The target is 8-oxo-dGTP diphosphatase from Akkermansia.

Target sequence: MRRLPAGQSRRTPGQDRTHRLRRPGYGNPHHQPAYPGFSRTMNTLDVCCALIELPAARGPLLLGAKKKTGQSNGLLYEFPGGKVEPGENARHAVIREIREELGCPVFPVRMLTPVRHREPERIIRLIPFLCRLELCALPRPLEHENLGFFSRRTLEELPWAPADRLVLKEWLEEHR

Starting binder: DAAELLHDFINNPDKAEEFQKQAKSLLSMADNSDFEDEEEKKEARYLLKLVIQYAEKLKKQQQ

Predicted starting complex, target first:
Amino acid sequence: MRRLPAGQSRRTPGQDRTHRLRRPGYGNPHHQPAYPGFSRTMNTLDVCCALIELPAARGPLLLGAKKKTGQSNGLLYEFPGGKVEPGENARHAVIREIREELGCPVFPVRMLTPVRHREPERIIRLIPFLCRLELCALPRPLEHENLGFFSRRTLEELPWAPADRLVLKEWLEEHR
Amino acid sequence: DAAELLHDFINNPDKAEEFQKQAKSLLSMADNSDFEDEEEKKEARYLLKLVIQYAEKLKKQQQ
């Protein structure tokens, strides 16, 4: 059982993000300005995530979390994390989010390269942190379908959410 | 397999005793078996020990 089954066939219903700003995308050049210029400005949402490593003989394993059915990108894998709150720096946000989602403390070691992913109504700026678990910490899938610590090979085979796949690419290049 | 056992344990922590027992059994078999790849043996042993260790921590927390 060193490989996860490929092929998550379940389709996630399209769900609005909680931070959608109400600017319709149907601009009109008329004197009716309900949508022009202002409607086309896309908000950027800062989202942190944690790349949680576990030391292993053939290189570190990395935690992947399978999203629940009914969430955006449901049943795809993600690095756990969440929105950076107003007045909060991303490093603090990732510690808070991991405590909420996995029930364990993590120690962010360094930030990886943020990635931008365009959604229909906003831009997601995903801010990744390489993290280590505190000794004897046990992550629990409090908000995910399941969790797993995966080898490099398995990570390449998992169905990742689009933004998370870009983050994974940097990590894979560093662990060649 | 050790990685599958770790996955199952993390996702079913209420069954910690069962997974610990399985991990101890698999570790004993791994120690008494010839692996084709020494690195594979090391990884399997590491993952099984991790299961045993975390299961013991959960058992302690339940008391």
């Amino acid at each position: 059982m060193r490989r996860l089954p490929a092929g998550q066939s379940r389709r996630t219903p399209g769900q609005d993000r909680t931070h959608r700003l109400r600017r319709p995308g149907y601009g009109n050049p008329h004197h009716q300005p309900a949508y022009p210029g202002f409607s086309r400005t896309m908000n950027t949402l800062d989202v942190c995530c944690a790349l949680i490593e576990l030391p292993a003989a053939r290189g570190p394993l990395l935690l992947g979390a399978k999203k629940k059915t009914g969430q955006s990108n449901g049943l795809l894998y993600e690095f756990p994390g969440g929105k950076v709150e107003p007045g909060e720096n991303a490093r603090h946000a990732v510690i808070r989010e991991i405590r909420e989602e996995l029930g364990c403390p993590v120690f962010p070691v360094r930030m990886l390269t943020p990635v931008r992913h365009r959604e229909p109504e906003r831009i997601i700026r995903l801010i990744p942190f390489l993290c280590r678990l505190e000794l004897c910490a046990l992550p629990r899938p409090l908000e995910h379908e399941n969790l797993g610590f995966f080898s490099r090979r398995t990570l390449e085979e998992l169905p990742w959410a689009p933004a998370d796949r870009l983050v994974l690419k940097e990590w894979l290049e560093e662990h060649r | 397999d050790a990685a599958e056992l770790l996955h199952d344990f993390i996702n079913n922590p209420d069954k910690a005793e069962e997974f610990q027992k399985q991990a101890k059994s698999l570790l004993s078999m791994a120690d008494n078996s010839d692996f084709e790849d020494e690195e594979e043996k090391k990884e399997a042993r590491y993952l099984l020990k991790l299961v045993i260790q975390y299961a013991e921590k959960l058992k302690k927390q339940q008391q």

All structures and binding outcomes here are predicted by modeling, not measured.

## Mutant 1

Problem: The starting binder is the first template. Its Asn11, in helix 1, touches target Asn146 and hydrogen-bonds to the Leu147 backbone; its Leu47, in helix 3, grazes target Leu61. What does Asn11Trp/Leu47Val do?

Solution: Predicted affinity holds steady, so the template stays. Trp11 keeps the backbone bond and reaches target Pro141, while Val47 meets target Leu54 and Pro55. Losses elsewhere may offset these gains.

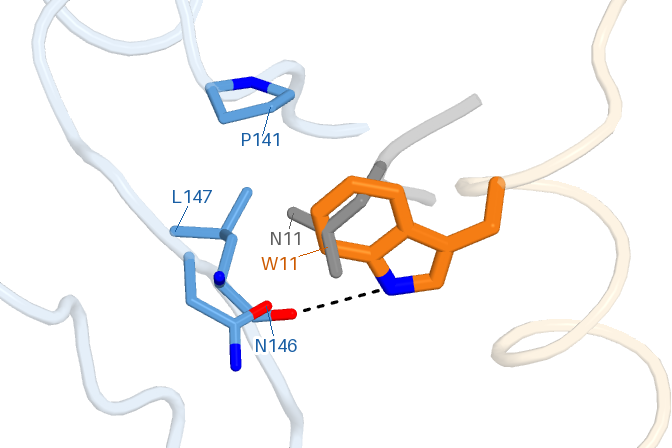
Asn11Trp (old side chain gray, new orange) beside target Pro141, Asn146 and Leu147 (blue). Each close-up shows one of several predicted models, with close polar atoms joined by dashes; the text counts only contacts that most of the models share.

## Mutant 2

Problem: Binder His7, in helix 1, touches target Gly148 and Phe150 and hydrogen-bonds to the Phe149 backbone. Binder Lys57, in helix 3, bonds to target Cys136's backbone. How does His7Phe/Lys57Tyr fare?

Solution: Predicted affinity falls, and the template stands. The binder cannot be placed reliably, leaving the cause uncertain, though phenylalanine's side chain cannot replace histidine's hydrogen bonding.

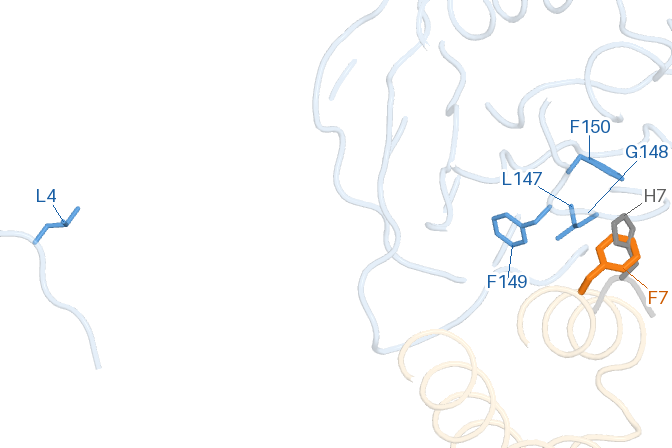
His7Phe with target Gly148, Phe149 and Phe150.

## Mutant 3

Problem: In helix 3, binder Glu43 brushes target Ala57 and Arg58. Binder Tyr54 lies against target Cys136 through Leu138, hydrogen-bonding to the Ala137 backbone. What follows from Glu43Asp/Tyr54Thr?

Solution: Predicted affinity rises sharply, and this becomes the template. Asp43 hydrogen-bonds to the backbones of target Ala57 and Arg58 and forms a salt bridge with Arg58. Thr54 still touches target Cys136 and Leu138 but loses the backbone bond. The shorter acid probably fits the target loop better, although neither mutation is tested alone.

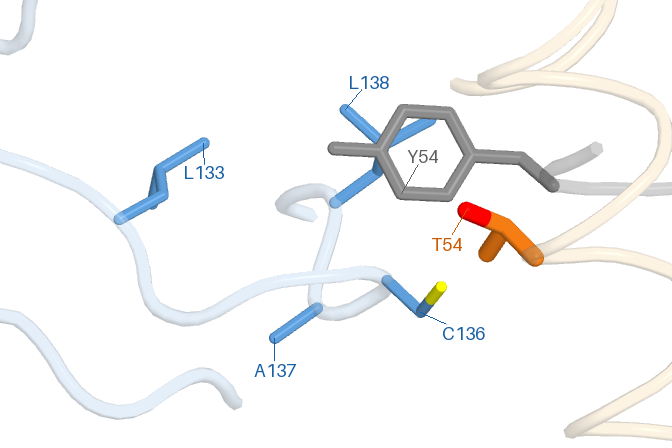
Tyr54Thr with target Cys136, Ala137 and Leu138.

## Mutant 4

Problem: Binder Leu6, in helix 1, contacts target Leu138 and Phe149; binder Glu40, in helix 3, rests on target Arg58. What does Leu6Ile/Glu40Asp change?

Solution: Predicted affinity decreases greatly, and neither mutation is kept. Ile6 adds target Leu54, but Asp40 has no stable contact, and neighboring Glu39 loses target Ala57 and Arg58. A looser hold on that loop may contribute.

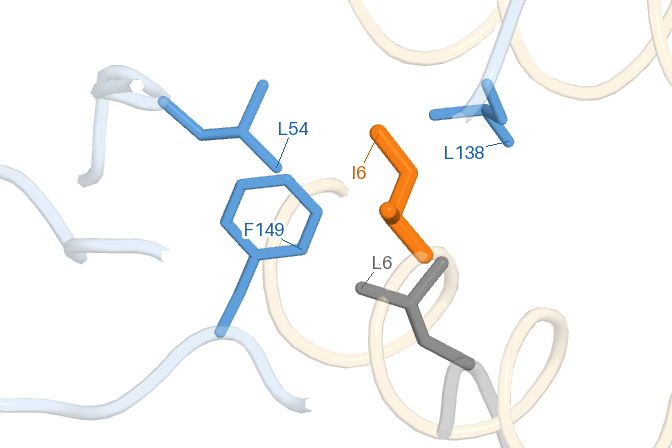
Leu6Ile with target Leu54, Leu138 and Phe149.

## Mutant 5

Problem: Binder Ile10, in helix 1, sits among target Leu138, Leu147 and Phe149; binder Glu39, in helix 3, touches target Ala57 and Arg58. How does Ile10Phe/Glu39Arg compare?

Solution: Predicted affinity falls steeply, leaving the template in place. No trustworthy binding arrangement emerges. Crowding by the ring and repulsion between binder Arg39 and target Arg58 are both possible.

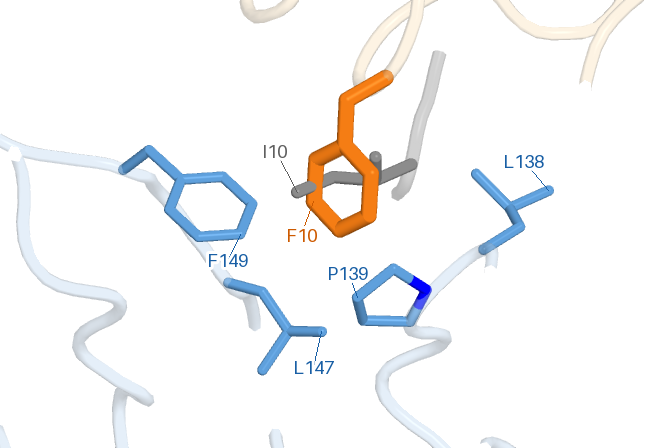
Ile10Phe with target Leu138, Leu147 and Phe149.

## Mutant 6

Problem: Asp37, in a binder loop, skims target Arg58. Binder Asp43 pairs with that arginine and bonds to the target backbone at Ala57 and Arg58. What happens with Asp37Asn/Asp43Asn?

Solution: There is a large decrease in predicted affinity, and the template stays. Asn37 makes no lasting contact, while Asn43 bonds to target Ala56's backbone instead. Neutral amides probably suit this loop's backbone NH groups and arginine less well than acids do.

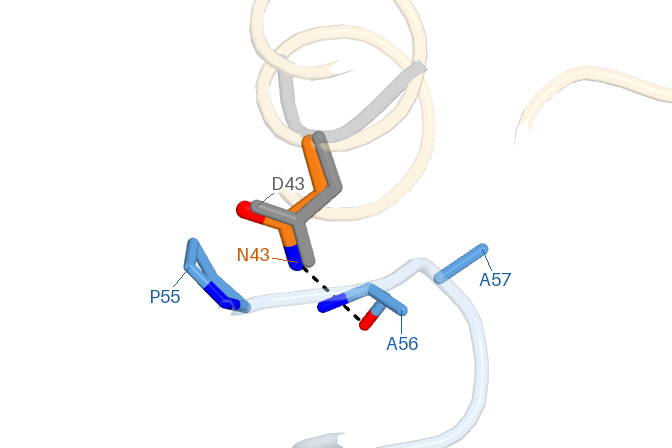
Asp43Asn with target Pro55, Ala56 and Ala57, the old binder overlaid on the new pose.

## Mutant 7

Problem: Binder Asp43 bonds to target Ala57 and Arg58, and binder Thr54 touches target Cys136 and Leu138. What comes of Asp43Leu/Thr54Met?

Solution: Predicted affinity falls sharply, so the pair is dropped. Met54 keeps threonine's partners, but Leu43 touches only target Ala56. Losing aspartate's polar bonds is the likelier cause.

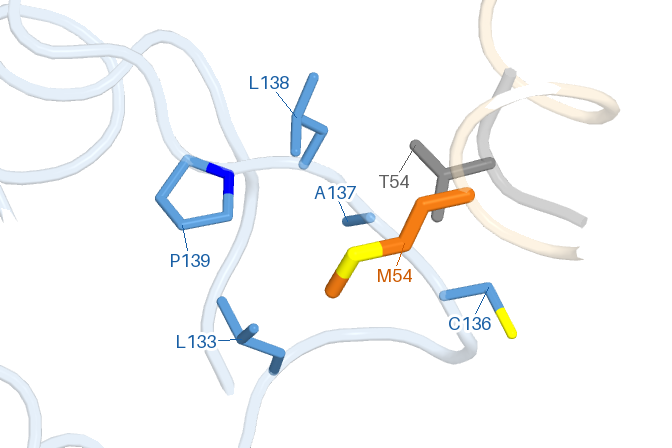
Thr54Met with target Cys136, Ala137 and Leu138.

## Mutant 8

Problem: Binder His7 contacts target Gly148, Phe150 and the Phe149 backbone, while binder Glu39 meets target Ala57 and Arg58. How does His7Asn/Glu39Asp fare?

Solution: Predicted affinity increases, and both mutations enter the template. Asn7 keeps the backbone hydrogen bond without touching Phe150, and Asp39 keeps both partners. Target Arg58's salt bridge moves from binder Asp43 to Asp37. Shorter polar side chains may fit more neatly, but the contacts offer no clear explanation.

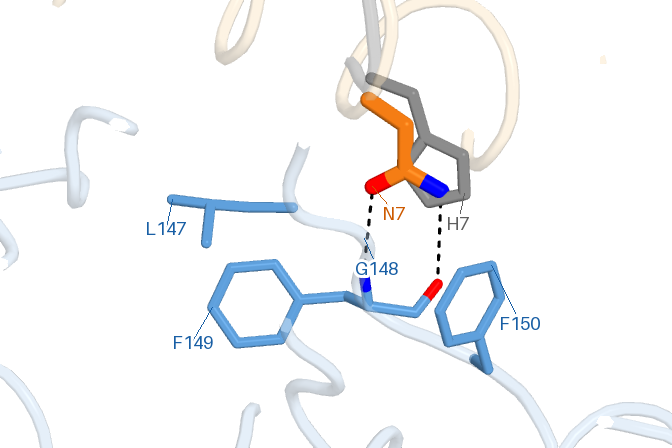
His7Asn with target Gly148, Phe149 and Phe150.

## Mutant 9

Problem: Binder Ile10 touches target Leu138, Pro139, Leu147 and Phe149, and binder Asn11 bonds to target Leu147's backbone. What does Ile10Leu/Asn11Phe do?

Solution: Predicted affinity decreases steeply; the template is retained. Leu10 loses Pro139 and Leu147, while Phe11 touches Leu147 without a hydrogen bond. Either change could loosen helix 1 from the target strand.

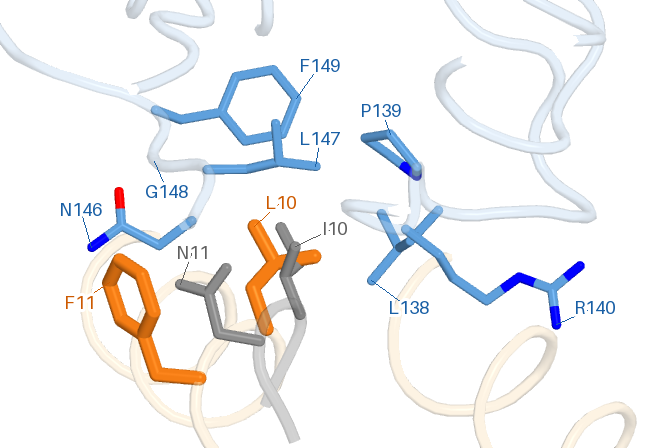
Ile10Leu/Asn11Phe with target Leu138, Asn146, Leu147 and Phe149.

## Mutant 10

Problem: Binder Ala3, in helix 1, has no regular target partner, and binder Thr54 now touches only target Leu138. What results from Ala3Leu/Thr54Met?

Solution: Predicted affinity rises, making this the template. Leu3 reaches target Leu61 and Phe149, Met54 spans target Cys136 through Leu138, and binder Lys57 gains a salt bridge to target Glu134. Broader hydrophobic contact plausibly helps, which also points to Asp43Leu as the liability in mutant 7.

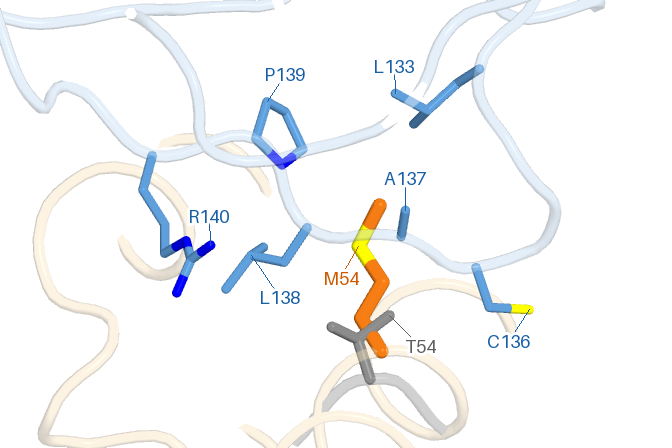
Thr54Met with target Cys136, Ala137 and Leu138.

## Mutant 11

Problem: Binder Leu6 now only grazes target Leu54 and Phe149, as binder Lys42, in helix 3, does target Ala57. How does Leu6Met/Lys42Glu compare?

Solution: Predicted affinity is essentially unchanged, and the template stays. Both new side chains settle more fully against those same partners, suggesting that extra contact here adds little.

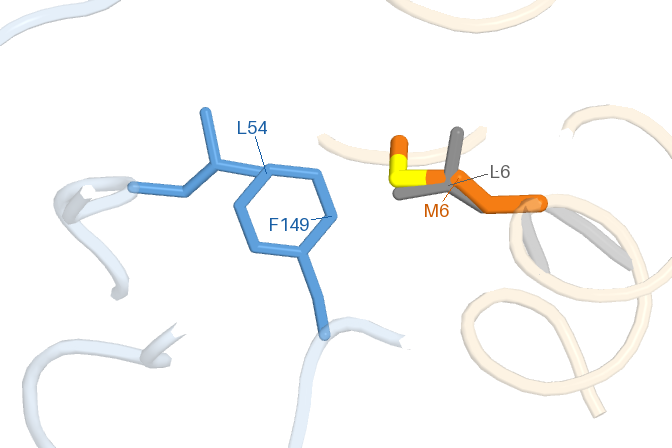
Leu6Met with target Leu54 and Phe149.

## Mutant 12

Problem: Binder Phe9, in helix 1, leans on target Leu138, and binder Asp39 on target Ala57 and Arg58. What follows from Phe9Tyr/Asp39Gln?

Solution: Predicted affinity stays level, so neither is adopted. The contacts persist, suggesting that position 9 tolerates a hydroxyl and position 39 needs no negative charge.

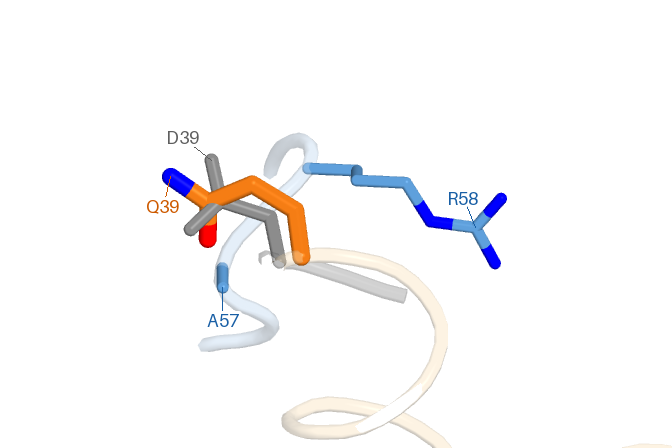
Asp39Gln with target Ala57 and Arg58.

## Mutant 13

Problem: Binder Ile10 contacts target Pro139, Leu147 and Phe149; binder Leu50, in helix 3, contacts target Leu54 and Cys136. What happens with Ile10Tyr/Leu50Val?

Solution: A large fall in predicted affinity leaves the template as it is. Tyr10 adds target Leu138, but Val50 loses both partners, and binder Tyr46 and Leu47 also lose contacts. Valine may be too short, or tyrosine may push the surfaces apart.

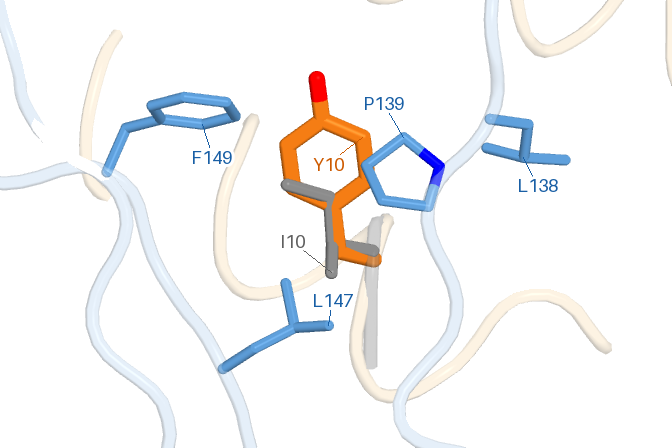
Ile10Tyr with target Leu138, Pro139, Leu147 and Phe149.

## Mutant 14

Problem: Binder Phe9 touches target Leu138, while binder Leu58, in helix 3, brushes target Leu138 and Arg140. What does Phe9Tyr/Leu58Ala change?

Solution: Predicted affinity hardly moves, and the template stands. Tyr9 keeps its partner and Ala58 has none, so the leucine probably contributes little.

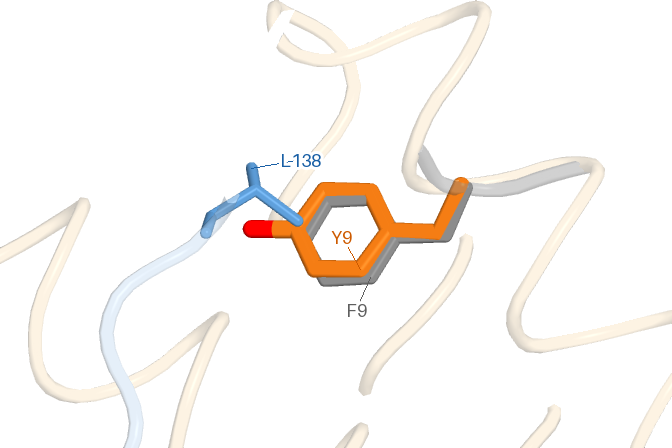
Phe9Tyr with target Leu138.

## Mutant 15

Problem: Binder Ile10 lies against target Pro139, Leu147 and Phe149, and binder Glu40 against target Arg58. How does Ile10Phe/Glu40Asp fare?

Solution: Predicted affinity decreases, and the pair is set aside. Asp40 gains a salt bridge to Arg58, while Phe10 trades target Leu147 for Leu138. Every replacement of Ile10 so far accompanies a decrease, suggesting that its shape matters, though each has a companion mutation.

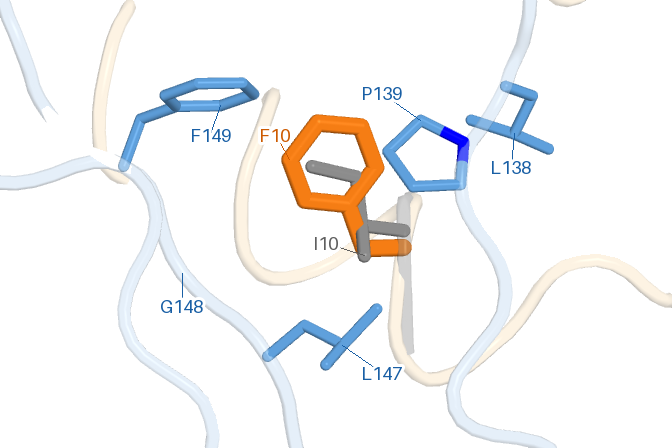
Ile10Phe with target Leu138, Pro139, Leu147 and Phe149.

## Mutant 16

Problem: Binder Leu3 touches target Leu61 and Phe149; binder Glu38, in helix 3, has no consistent partner. What comes of Leu3Ala/Glu38Gln?

Solution: Predicted affinity is about the same, so the template keeps Leu3 and Glu38. Neither new residue engages the target, but binder Leu6 regains target Phe149, perhaps compensating. This reversal suggests that Met54 supplies most of mutant 10's gain.

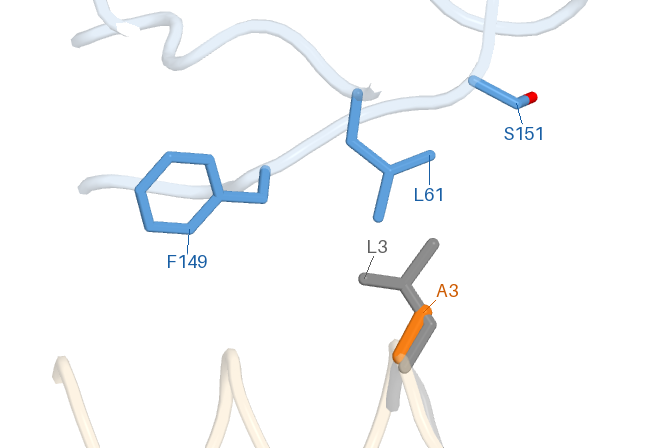
Leu3Ala with target Leu61 and Phe149.

## Mutant 17

Problem: Binder Asn7 hydrogen-bonds to the target backbone at Phe149, and binder Asp43 does so at Ala57 and Arg58. What does Asn7Met/Asp43Tyr do?

Solution: Predicted affinity falls greatly, and both are discarded. Met7 touches target Gly148 and Phe149, and Tyr43 only target Ala56. The backbone bonds disappear, and added bulk apparently cannot replace them.

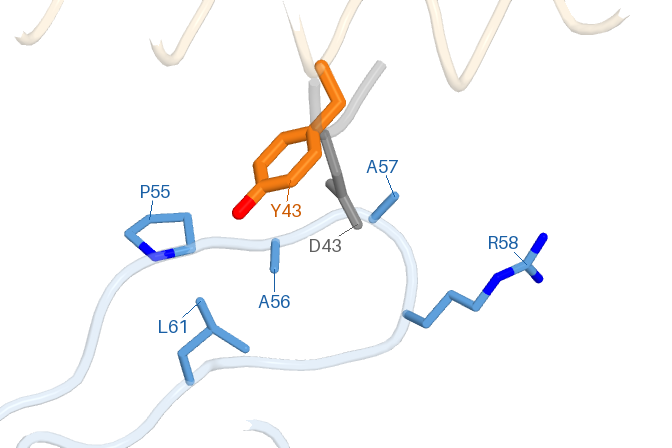
Asp43Tyr with target Ala56, Ala57 and Arg58.

## Mutant 18

Problem: Binder Asn11 contacts target Asn146 and the Leu147 backbone; Pro13, in a binder loop, touches target Arg140. How does Asn11His/Pro13Lys compare?

Solution: Predicted affinity shows no real change, and the template stays. His11 keeps the backbone hydrogen bond and adds one to Asn146. Lys13 reaches target Leu138 but brings positive charge near Arg140, possibly canceling any benefit.

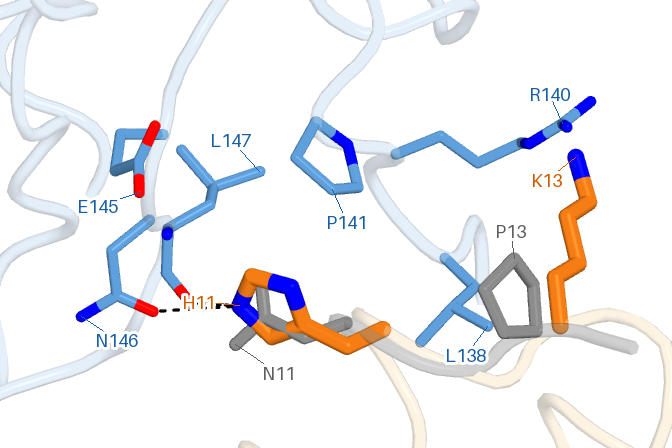
Asn11His/Pro13Lys with target Leu138, Arg140, Asn146 and Leu147.

## What the predictions favor

The best design is mutant 10, which carries Ala3Leu/His7Asn/Glu39Asp/Glu43Asp/Tyr54Met relative to the start and has far higher predicted affinity.

Final binder: DALELLNDFINNPDKAEEFQKQAKSLLSMADNSDFEDEDEKKDARYLLKLVIQMAEKLKKQQQ

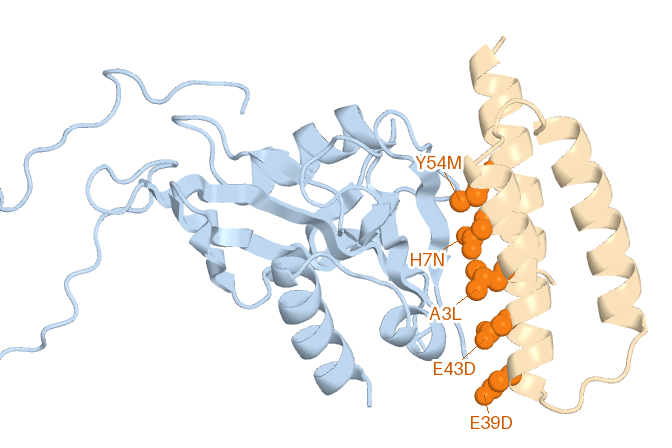
The final complex, with the target pale blue, the binder pale orange and side chains changed from the start as orange spheres.

Along the target strand from Asn146 to Phe149, the predictions favor backbone hydrogen bonds flanking a compact hydrophobic side chain: binder Asn7 and Asn11 around Ile10. Tryptophan and histidine, which keep the bond, appear tolerated at position 11.

At the target's Ala57–Arg58 loop, they favor a short acid, binder Asp43, bonding to the backbone, with other acids near the arginine. Across target Leu54 and Cys136 through Leu138, they favor hydrophobic side chains with enough reach, binder Leu50 and Met54, while binder Lys57 pairs with target Glu134. Binder positions 3, 9 and 58 look more permissive.

Because the mutations come in pairs, individual effects remain inferences. Still, the predictions argue against replacing binder Asp43 or Ile10, shortening Glu40 or Leu50, removing hydrogen bonding at position 7 or 11, or placing positive charge beside target Arg58.